Side-chain requirements for a nanobody directed against endonuclease MutS2

The site on endonuclease MutS2 posed a mixed chemical problem. A strand and a neighbouring helix presented hydrophobic side chains among charged residues and exposed backbone groups, so a binder had to cover nonpolar surface without leaving polar atoms buried and unpaired.

The target sequence was: MKVEIDIHGLTEQMAIKTLEKFIVSCDKSISEIVVIHGYHGGNALKDMVRNPNKLRSKKIRKRKLSLNQGETILQLY

The starting nanobody was: QVQLQESGGGLVQPGGSLRLSCAASGLISDLNYMSWYRQAPGKERELVATTGKISPNPQYADSVKGRFTISRDNAKNTVSLQMNSLKPEDTAVYYCNLLDLGDDEPEHYWGQGTQVTVSS

Predicted structure:
């Protein structure tokens, strides 16, 4: 199952905290998270979601790039 | 503290329909998801359908796609599950769930459950 979370408009620090909570709280049937972060207002959230040193979680198997520049897919274990 | 109250369960024949409702009360941030889970006897609880307040695109378990519809009334903090074309395999206790990401501690809040029985 895929679920969406929209973090555009959050500060980077709030977005990290929100994503960490969501990843920990996801039901085991959720195999992917579609992170909606945008790109027109800058790349900070996109770069954070794709950076394992900024967004850290043992549950993230892979950070998949999307043809939609405003989205990143987190594949979960 | 958030409280959830389910309603709408019952006994129906195969092919029948039911509509579950869940009302949430208490302080709830905008970063929340409301979901329906179900648990059949001797089985693990499974996620059936979910929708977020800010991310409202609904998601469904494969076993219910095309038969069940989750909908949400944000003004009343109420979520509903329209269940059509019910099968004996849908027999379970159905639980309303709220996940609030706005708190310092992420928490799932659970209703008491409502029984759905599809007689064969």
């Amino acid at each position: 199952m895929k679920v969406e979370i929209d973090i555009h408009g959050l500060t980077e620090q709030m977005a990290i905290k929100t994503l960490e909570k969501f990843i920990v709280s996801c039901d085991k049937s959720i195999s992917e998270i579609v992170v909606i972060h945008g790109y027109h207002g800058g790349n900070a959230l996109k770069d954070m979601v794709r950076n394992p040193n900024k967004l850290r979680s043992k549950k993230i198997r892979k950070r998949k790039l999307s043809l939609n520049q405003g989205e990143t897919i987190l594949q979960l274990y | 503290q958030v409280q959830l109250q389910e309603s709408g369960g019952g006994l129906v024949q195969p092919g029948g329909s039911l509509r579950l409702s869940c009302a949430a009360s208490g302080l709830i941030s905008d970063l929340n998801y409301m979901s329906w889970y179900r648990q059949a006897p001797g089985k693990e609880r499974e996620l059936v359908a979910t929708t977020g307040k800010i991310s409202p695109n609904p998601q469904y378990a494969d076993s219910v796609k095309g038969r069940f519809t989750i909908s949400r009334d944000n003004a009343k903090n109420t979520v509903s599950l329209q269940m059509n074309s019910l099968k004996p395999e849908d027999t379970a206790v159905y639980y309303c769930n709220l996940l609030d990401l706005g708190d310092d501690e992420p928490e799932h809040y659970w209703g008491q459950g409502t029984q759905v029985t599809v007689s064969s």

Every structure was predicted and every binding outcome inferred from those predictions; nothing was measured. Numbering is sequential along each chain and follows no antibody scheme, and residues belong to the binder unless assigned to the target.

In the starting model, Y33 of CDR1 linked the backbone of target E4, on the strand, to target F22, on the helix. CDR2 followed the strand, CDR3 covered target K21, F22 and S25, and framework residues reached the target loop around D27. This design was the first baseline, the best design so far, from which each variant was made and against which it was judged.

The first variant combined Y33L with D104L. Y33 had hydrogen bonded to the backbone of target E4 and rested on target F22, while D104 had only grazed target K17 and K21. After these substitutions, the binder showed a predicted loss in affinity relative to the baseline. L33 still met target F22 but made no hydrogen bond, and L104 remained peripheral. Leucine may have filled the space less well than a flat ring, although neither substitution was isolated.

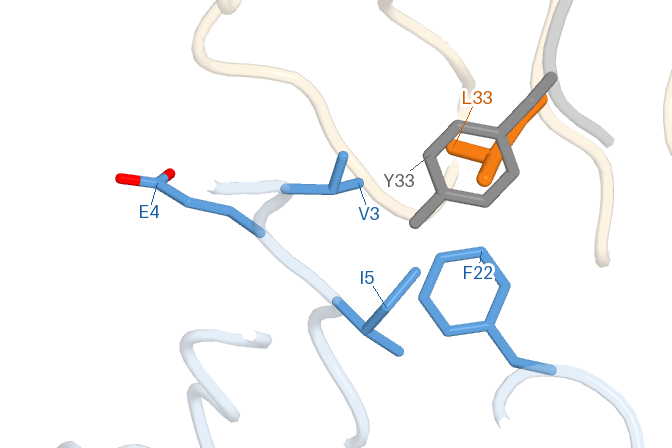
Y33L beside target V3, E4, I5 and F22, with the old side chain gray, the new one orange and target residues blue. Only one of the repeated predictions is pictured each time, with dashes for its possible hydrogen bonds; the text counts only contacts that most of the models share.

Y33L was next paired with L31Y, at a position that had scarcely reached target T18. This variant, modelled in complex with the target, was seemingly a weaker binder than the baseline. Y31 engaged target L10, and L33 again kept only target F22. The added contact apparently could not offset losing the ring at position 33.

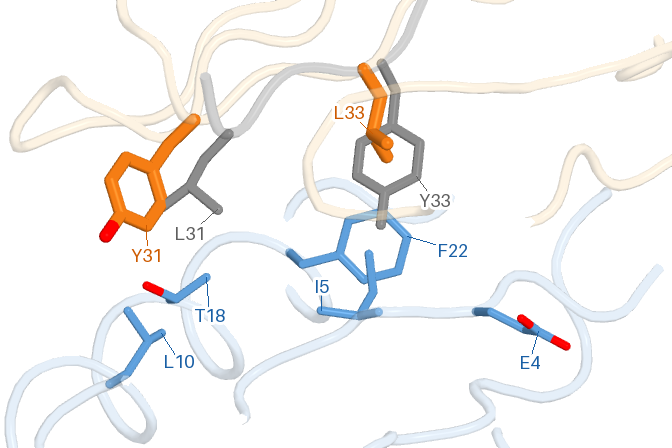
Y33L and L31Y with target E4, I5, L10, T18 and F22.

In CDR3, L101I accompanied D104Y. L101 had lain against target K21 and F22, its backbone bonded to the lysine, whereas D104 was marginal. Of baseline and variant, the better predicted binder was the baseline. I101 retained only target F22, the backbone bond passed to G102, and Y104 stayed marginal. Branching close to the backbone probably made isoleucine a poorer fit along the lysine.

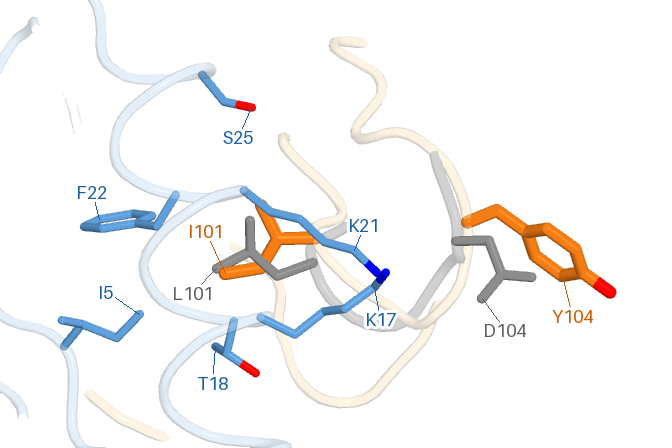
L101I and D104Y near target K17, K21 and F22.

L99A and L101R replaced the leucines that together covered target K21, F22 and S25. Per the model, the pair probably lowered affinity by a large margin. No reliable pose emerged, so new contacts could not be assigned. Plausibly, alanine removed hydrophobic cover while arginine brought positive charge close to target K21.

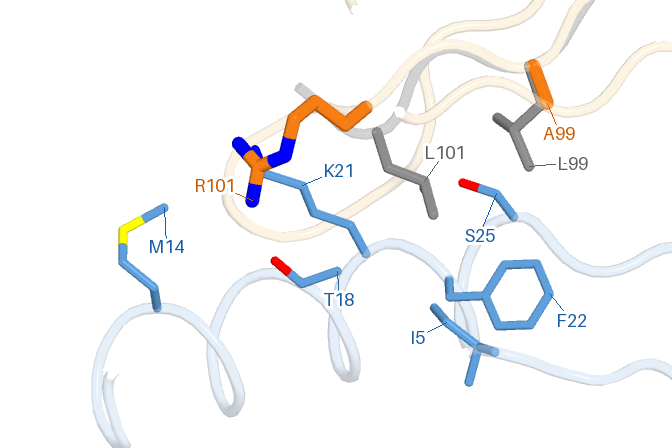
L99A and L101R, laid onto the baseline pose, near target K21, F22 and S25.

Y33R and L101V altered residues that shared target F22 and also reached target E4 and K21, respectively. In predicted binding, the advantage went to the baseline, and it was large. The complex could not be placed with confidence. A charge beside the target's phenyl ring and a shorter side chain at 101 may both have disrupted nonpolar packing.

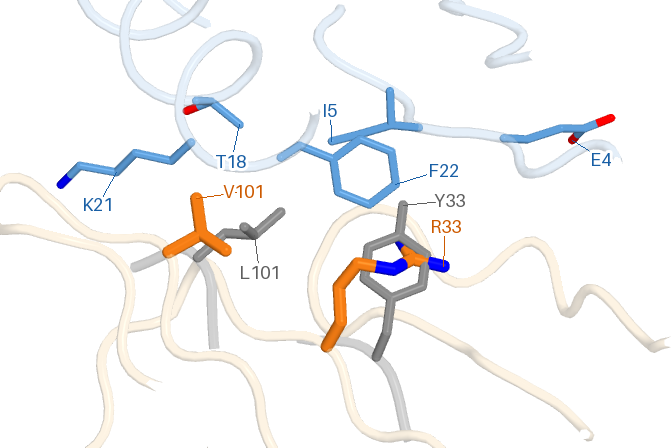
Y33R and L101V near target E4, K21 and F22.

Y33F removed the hydroxyl that bonded to the backbone of target E4, and I54L changed a CDR2 residue that had just brushed target D6. Against the baseline, the variant likely tied on computed binding. F33 contacted target I5 and F22, while L54 met target I5 and formed a backbone-to-backbone hydrogen bond with target D6. These gains may have been balanced by losses, which included the bond from S55 to target D6 and framework contacts with target D27.

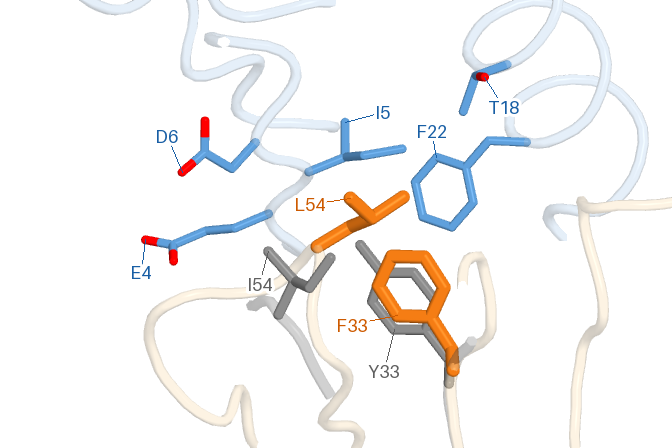
Y33F and I54L with target E4, I5, D6 and F22.

The same positions, facing target E4, F22 and D6, then received Y33F and I54V. After these substitutions, the binder showed approximate parity with the baseline in predicted affinity. F33 again met target I5 and F22, while V54 hardly reached target D6. The ring at 33 therefore seemed to matter more than its hydroxyl.

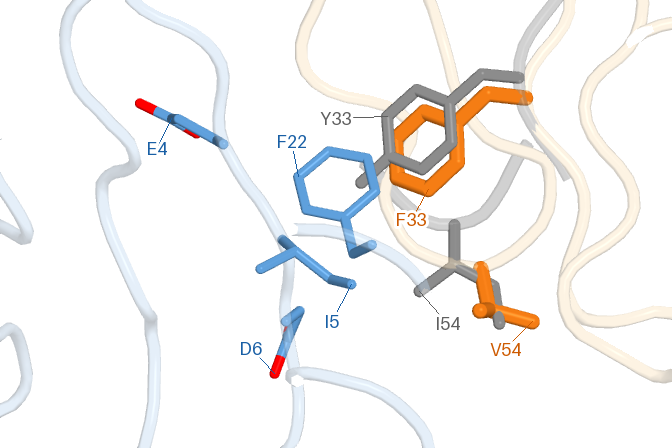
Y33F and I54V with target E4, I5, D6 and F22.

Y33G deleted the side chain spanning target E4 and F22, and G102I added one where glycine had skirted target K21. Modelled with the target, this variant was seemingly a far weaker binder than the baseline. With no dependable pose, the cause remained uncertain, but a cavity at 33 and a constrained CDR3 were both plausible.

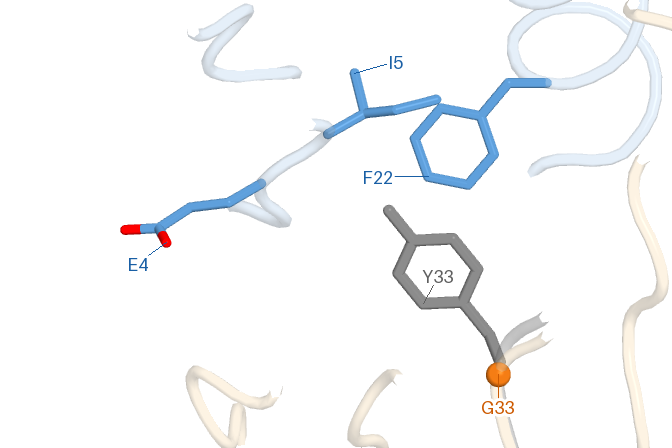
Y33G, laid onto the baseline pose, with target E4, I5 and F22.

Y33K and L101N put polar side chains in place of those contacting target E4, K21 and F22. Of the two designs, the better predicted binder was by far the baseline. The variant had no well-defined binding geometry. Lysine and asparagine are costly to strip of water, which probably made them poor partners for target F22.

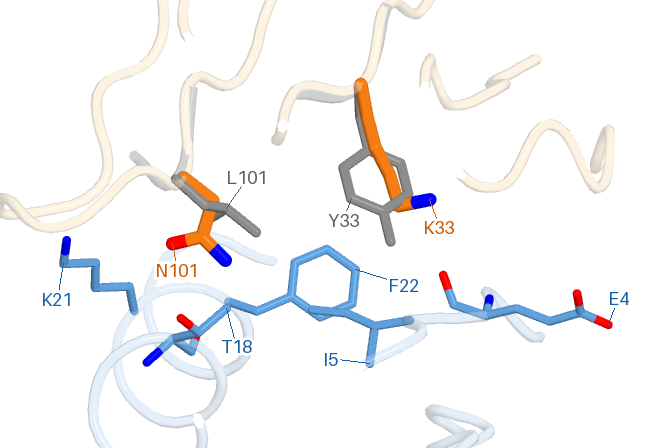
Y33K and L101N, laid onto the baseline pose, near target E4, K21 and F22.

L31M, at the residue grazing target T18, was combined with Y33F, at the residue bridging target E4 and F22. Per the model, the pair probably left affinity about unchanged. M31 settled against target T18 and F33 against target I5 and F22, but framework contacts with target D27 were lost. The rearrangement appeared to be an even exchange.

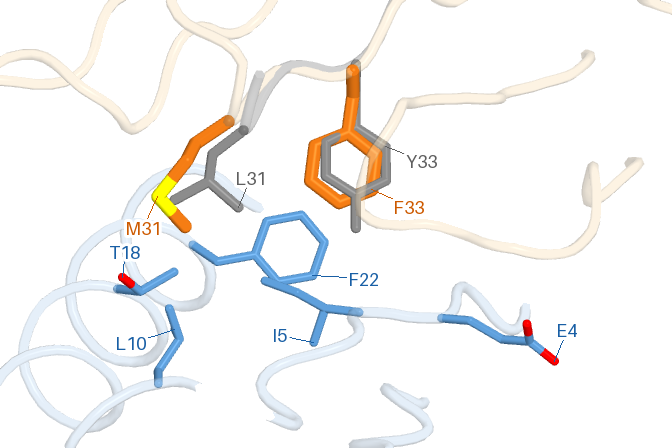
L31M and Y33F near target I5, L10, T18 and F22.

L31F and D104H changed peripheral residues, the former near target T18 and the latter near target K17 and K21. In predicted binding, the advantage went to the variant, which became the baseline. F31 contacted target I5, D6, L10 and T18. The backbones of H104 and G102 bonded to target K21 in place of that of L101, and Y37 bonded to target D27. A broad nonpolar ring probably suited the space between strand and helix, though its contribution could not be separated from that of H104.

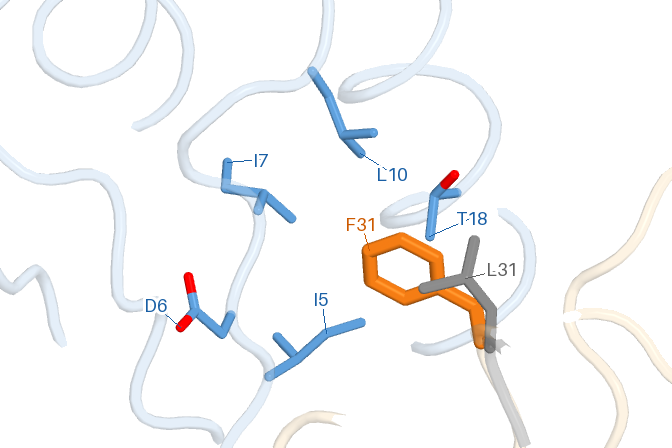
L31F among target I5, D6, I7, L10 and T18.

On this background, I54L was joined by D103G. I54 now rested on target D6, and D103 only brushed target K21. Against the baseline, the variant likely won on computed binding, and both substitutions were carried forward. L54 met target I5 and paired its backbone with that of target D6, while the G103 backbone bonded to target K21. Leucine may have let CDR2 align with the strand, and glycine may have eased the CDR3 turn. Since I54L had only tied alongside Y33F, any benefit from it seemed to depend on context.

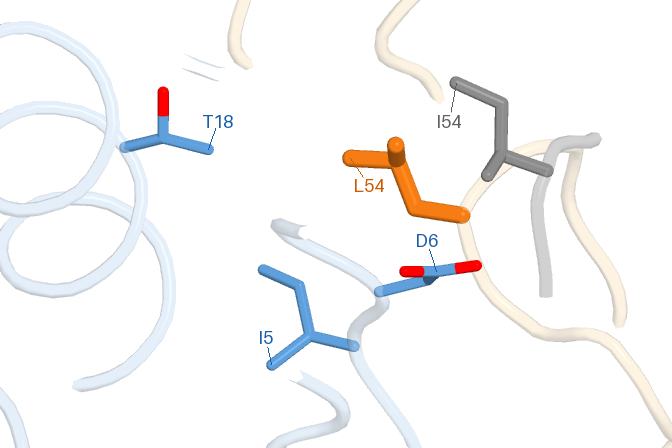
I54L with target I5, D6 and T18.

T50L and Q59Y enlarged a residue lying loosely near target M1 and V3 and another contacting target V3 and E4. After these substitutions, the binder showed a predicted loss in affinity relative to the baseline. Y59 covered target M1 and V3 and L50 added little, while L54 lost its hold on target I5 and D6. Bulk at one end of the strand may have displaced CDR2 at the other.

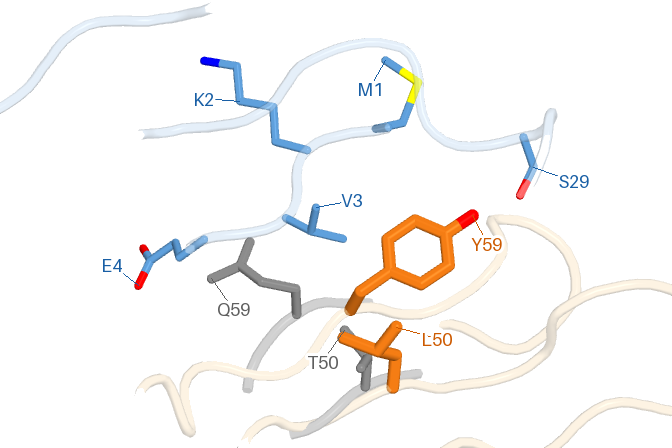
T50L and Q59Y near target M1, K2, V3 and E4.

P56R replaced a proline touching target E4, D6 and I36, and N57T an asparagine whose backbone bonded to target E4. The modelled variant was seemingly no different from the baseline as a binder. R56 kept the contact with target I36 and took over the backbone bond to target E4, which T57 scarcely reached. The interaction had apparently just moved along the loop.

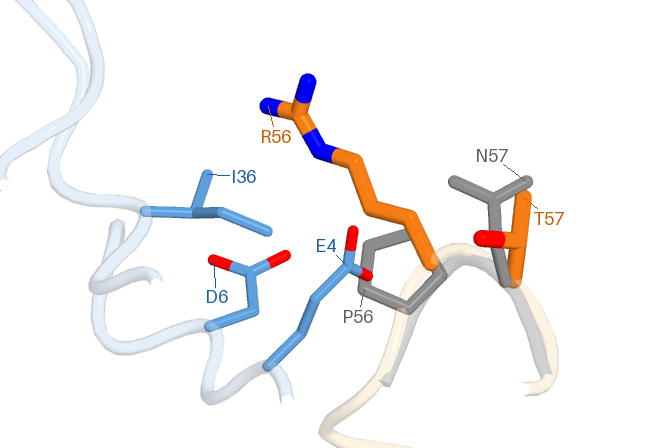
P56R and N57T with target E4, D6 and I36.

L54I and L99I exchanged leucines for their isomer, the first at target I5 and D6 and the second at target F22 and S25. Of baseline and variant, the baseline was much the better predicted binder. I54 lost both target I5 and the backbone pairing with target D6, and I99 kept only target S25. Because size and hydrophobicity were conserved, side-chain shape was the likely cause.

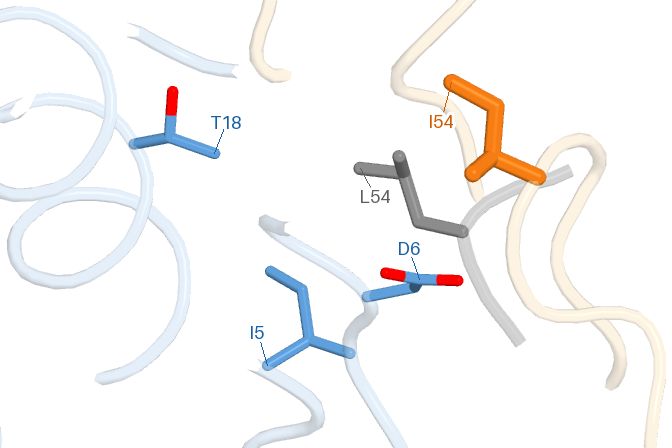
L54I with target I5, D6 and T18.

L54V shortened the residue engaging target I5 and D6, and N57M replaced the one bonded through its backbone to target E4. Per the model, the pair probably lowered affinity. M57 leaned on target E4 without that bond, V54 only skimmed target D6, and P56 lost target E4 and D6. Valine seemingly lacked the reach and shape to hold the loop against the strand, though M57 may have contributed.

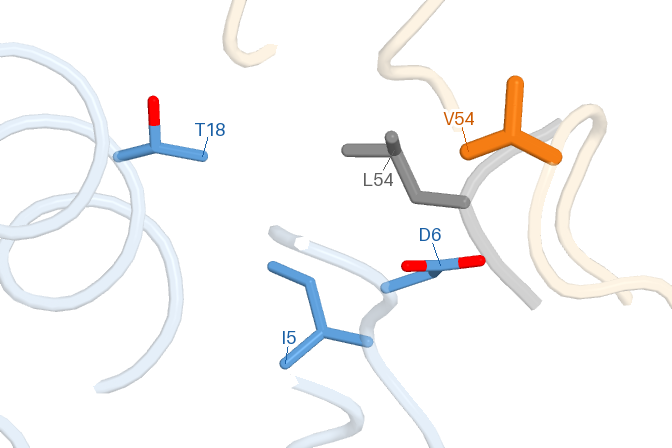
L54V with target I5, D6 and T18.

P56W and G103Q enlarged the proline at target E4, D6 and I36 and the glycine bonded to target K21. In predicted binding, the baseline held a large advantage. No trustworthy pose was obtained, so contacts could not explain the result. Tryptophan may have crowded the strand, or glutamine restricted the CDR3 turn.

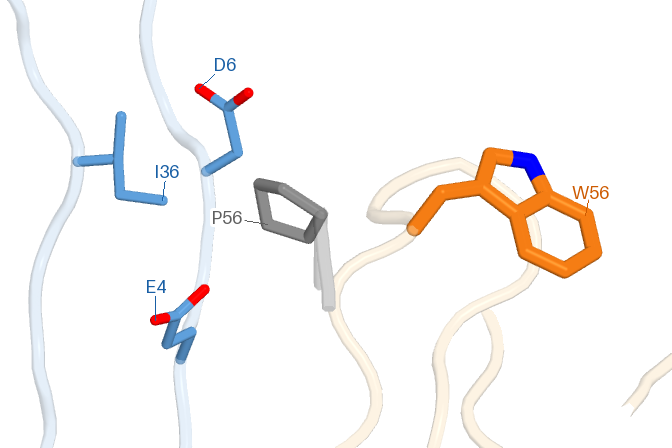
P56W with target E4, D6 and I36.

G52S, at a position with no consistent target contact, was combined with P56R, at the proline touching target E4, D6 and I36. Against the baseline, the variant likely won on computed binding, and it was retained. R56 lay against target E4 and I36, bonded to target E4 through its backbone, and formed salt bridges with target E4 and E71. S55 gained a hydrogen bond to target E4 as N57 lost its own, and S52 still made no steady contact. Charge pairing was a plausible reason, but P56R had tied without these bridges alongside N57T, so S52 or the retained N57 may have helped to orient the arginine.

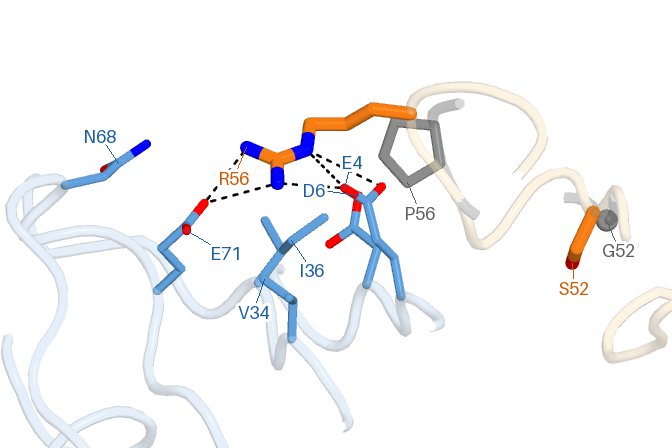
P56R and G52S near target E4, I36 and E71.

This last variant was the best design overall. It carried L31F, G52S, I54L, P56R, D103G and D104H, had a confidently modelled interface, and was predicted to bind far better than the starting nanobody.

Its sequence was: QVQLQESGGGLVQPGGSLRLSCAASGLISDFNYMSWYRQAPGKERELVATTSKLSRNPQYADSVKGRFTISRDNAKNTVSLQMNSLKPEDTAVYYCNLLDLGGHEPEHYWGQGTQVTVSS

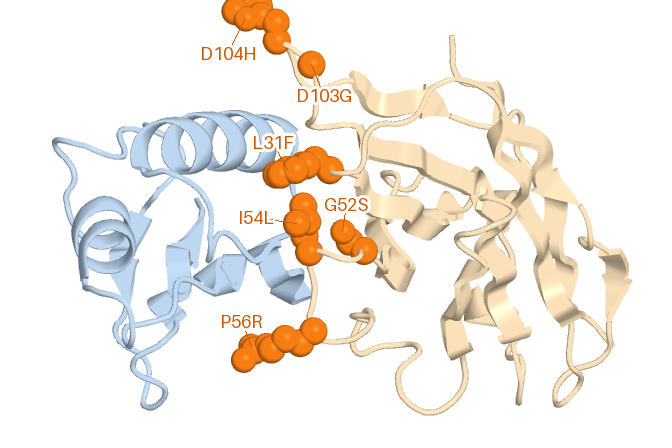
The final complex, with the target pale blue, the binder pale orange and side chains that differ from the start as orange spheres.

Taken together, the predictions favored a hydrophobic centre on target F22, built from an aromatic ring at 33 and leucines at 99 and 101. Around it they favored phenylalanine at 31 against target L10 and T18, leucine at 54 against target I5 with backbone pairing to target D6, and arginine at 56 when it could reach target E4 and E71. CDR3 held target K21 partly through backbone bonds, with glycine at 103 and histidine at 104 in the preferred loop, while framework L47 covered target M1 and I30. Because substitutions came in pairs, these individual preferences remained inferences. The predictions disfavored variants with small, aliphatic or charged residues at 33, polar residues at 101, isoleucine or valine in place of the interface leucines, or added bulk at 50 and 59, as well as tryptophan at 56 combined with glutamine at 103.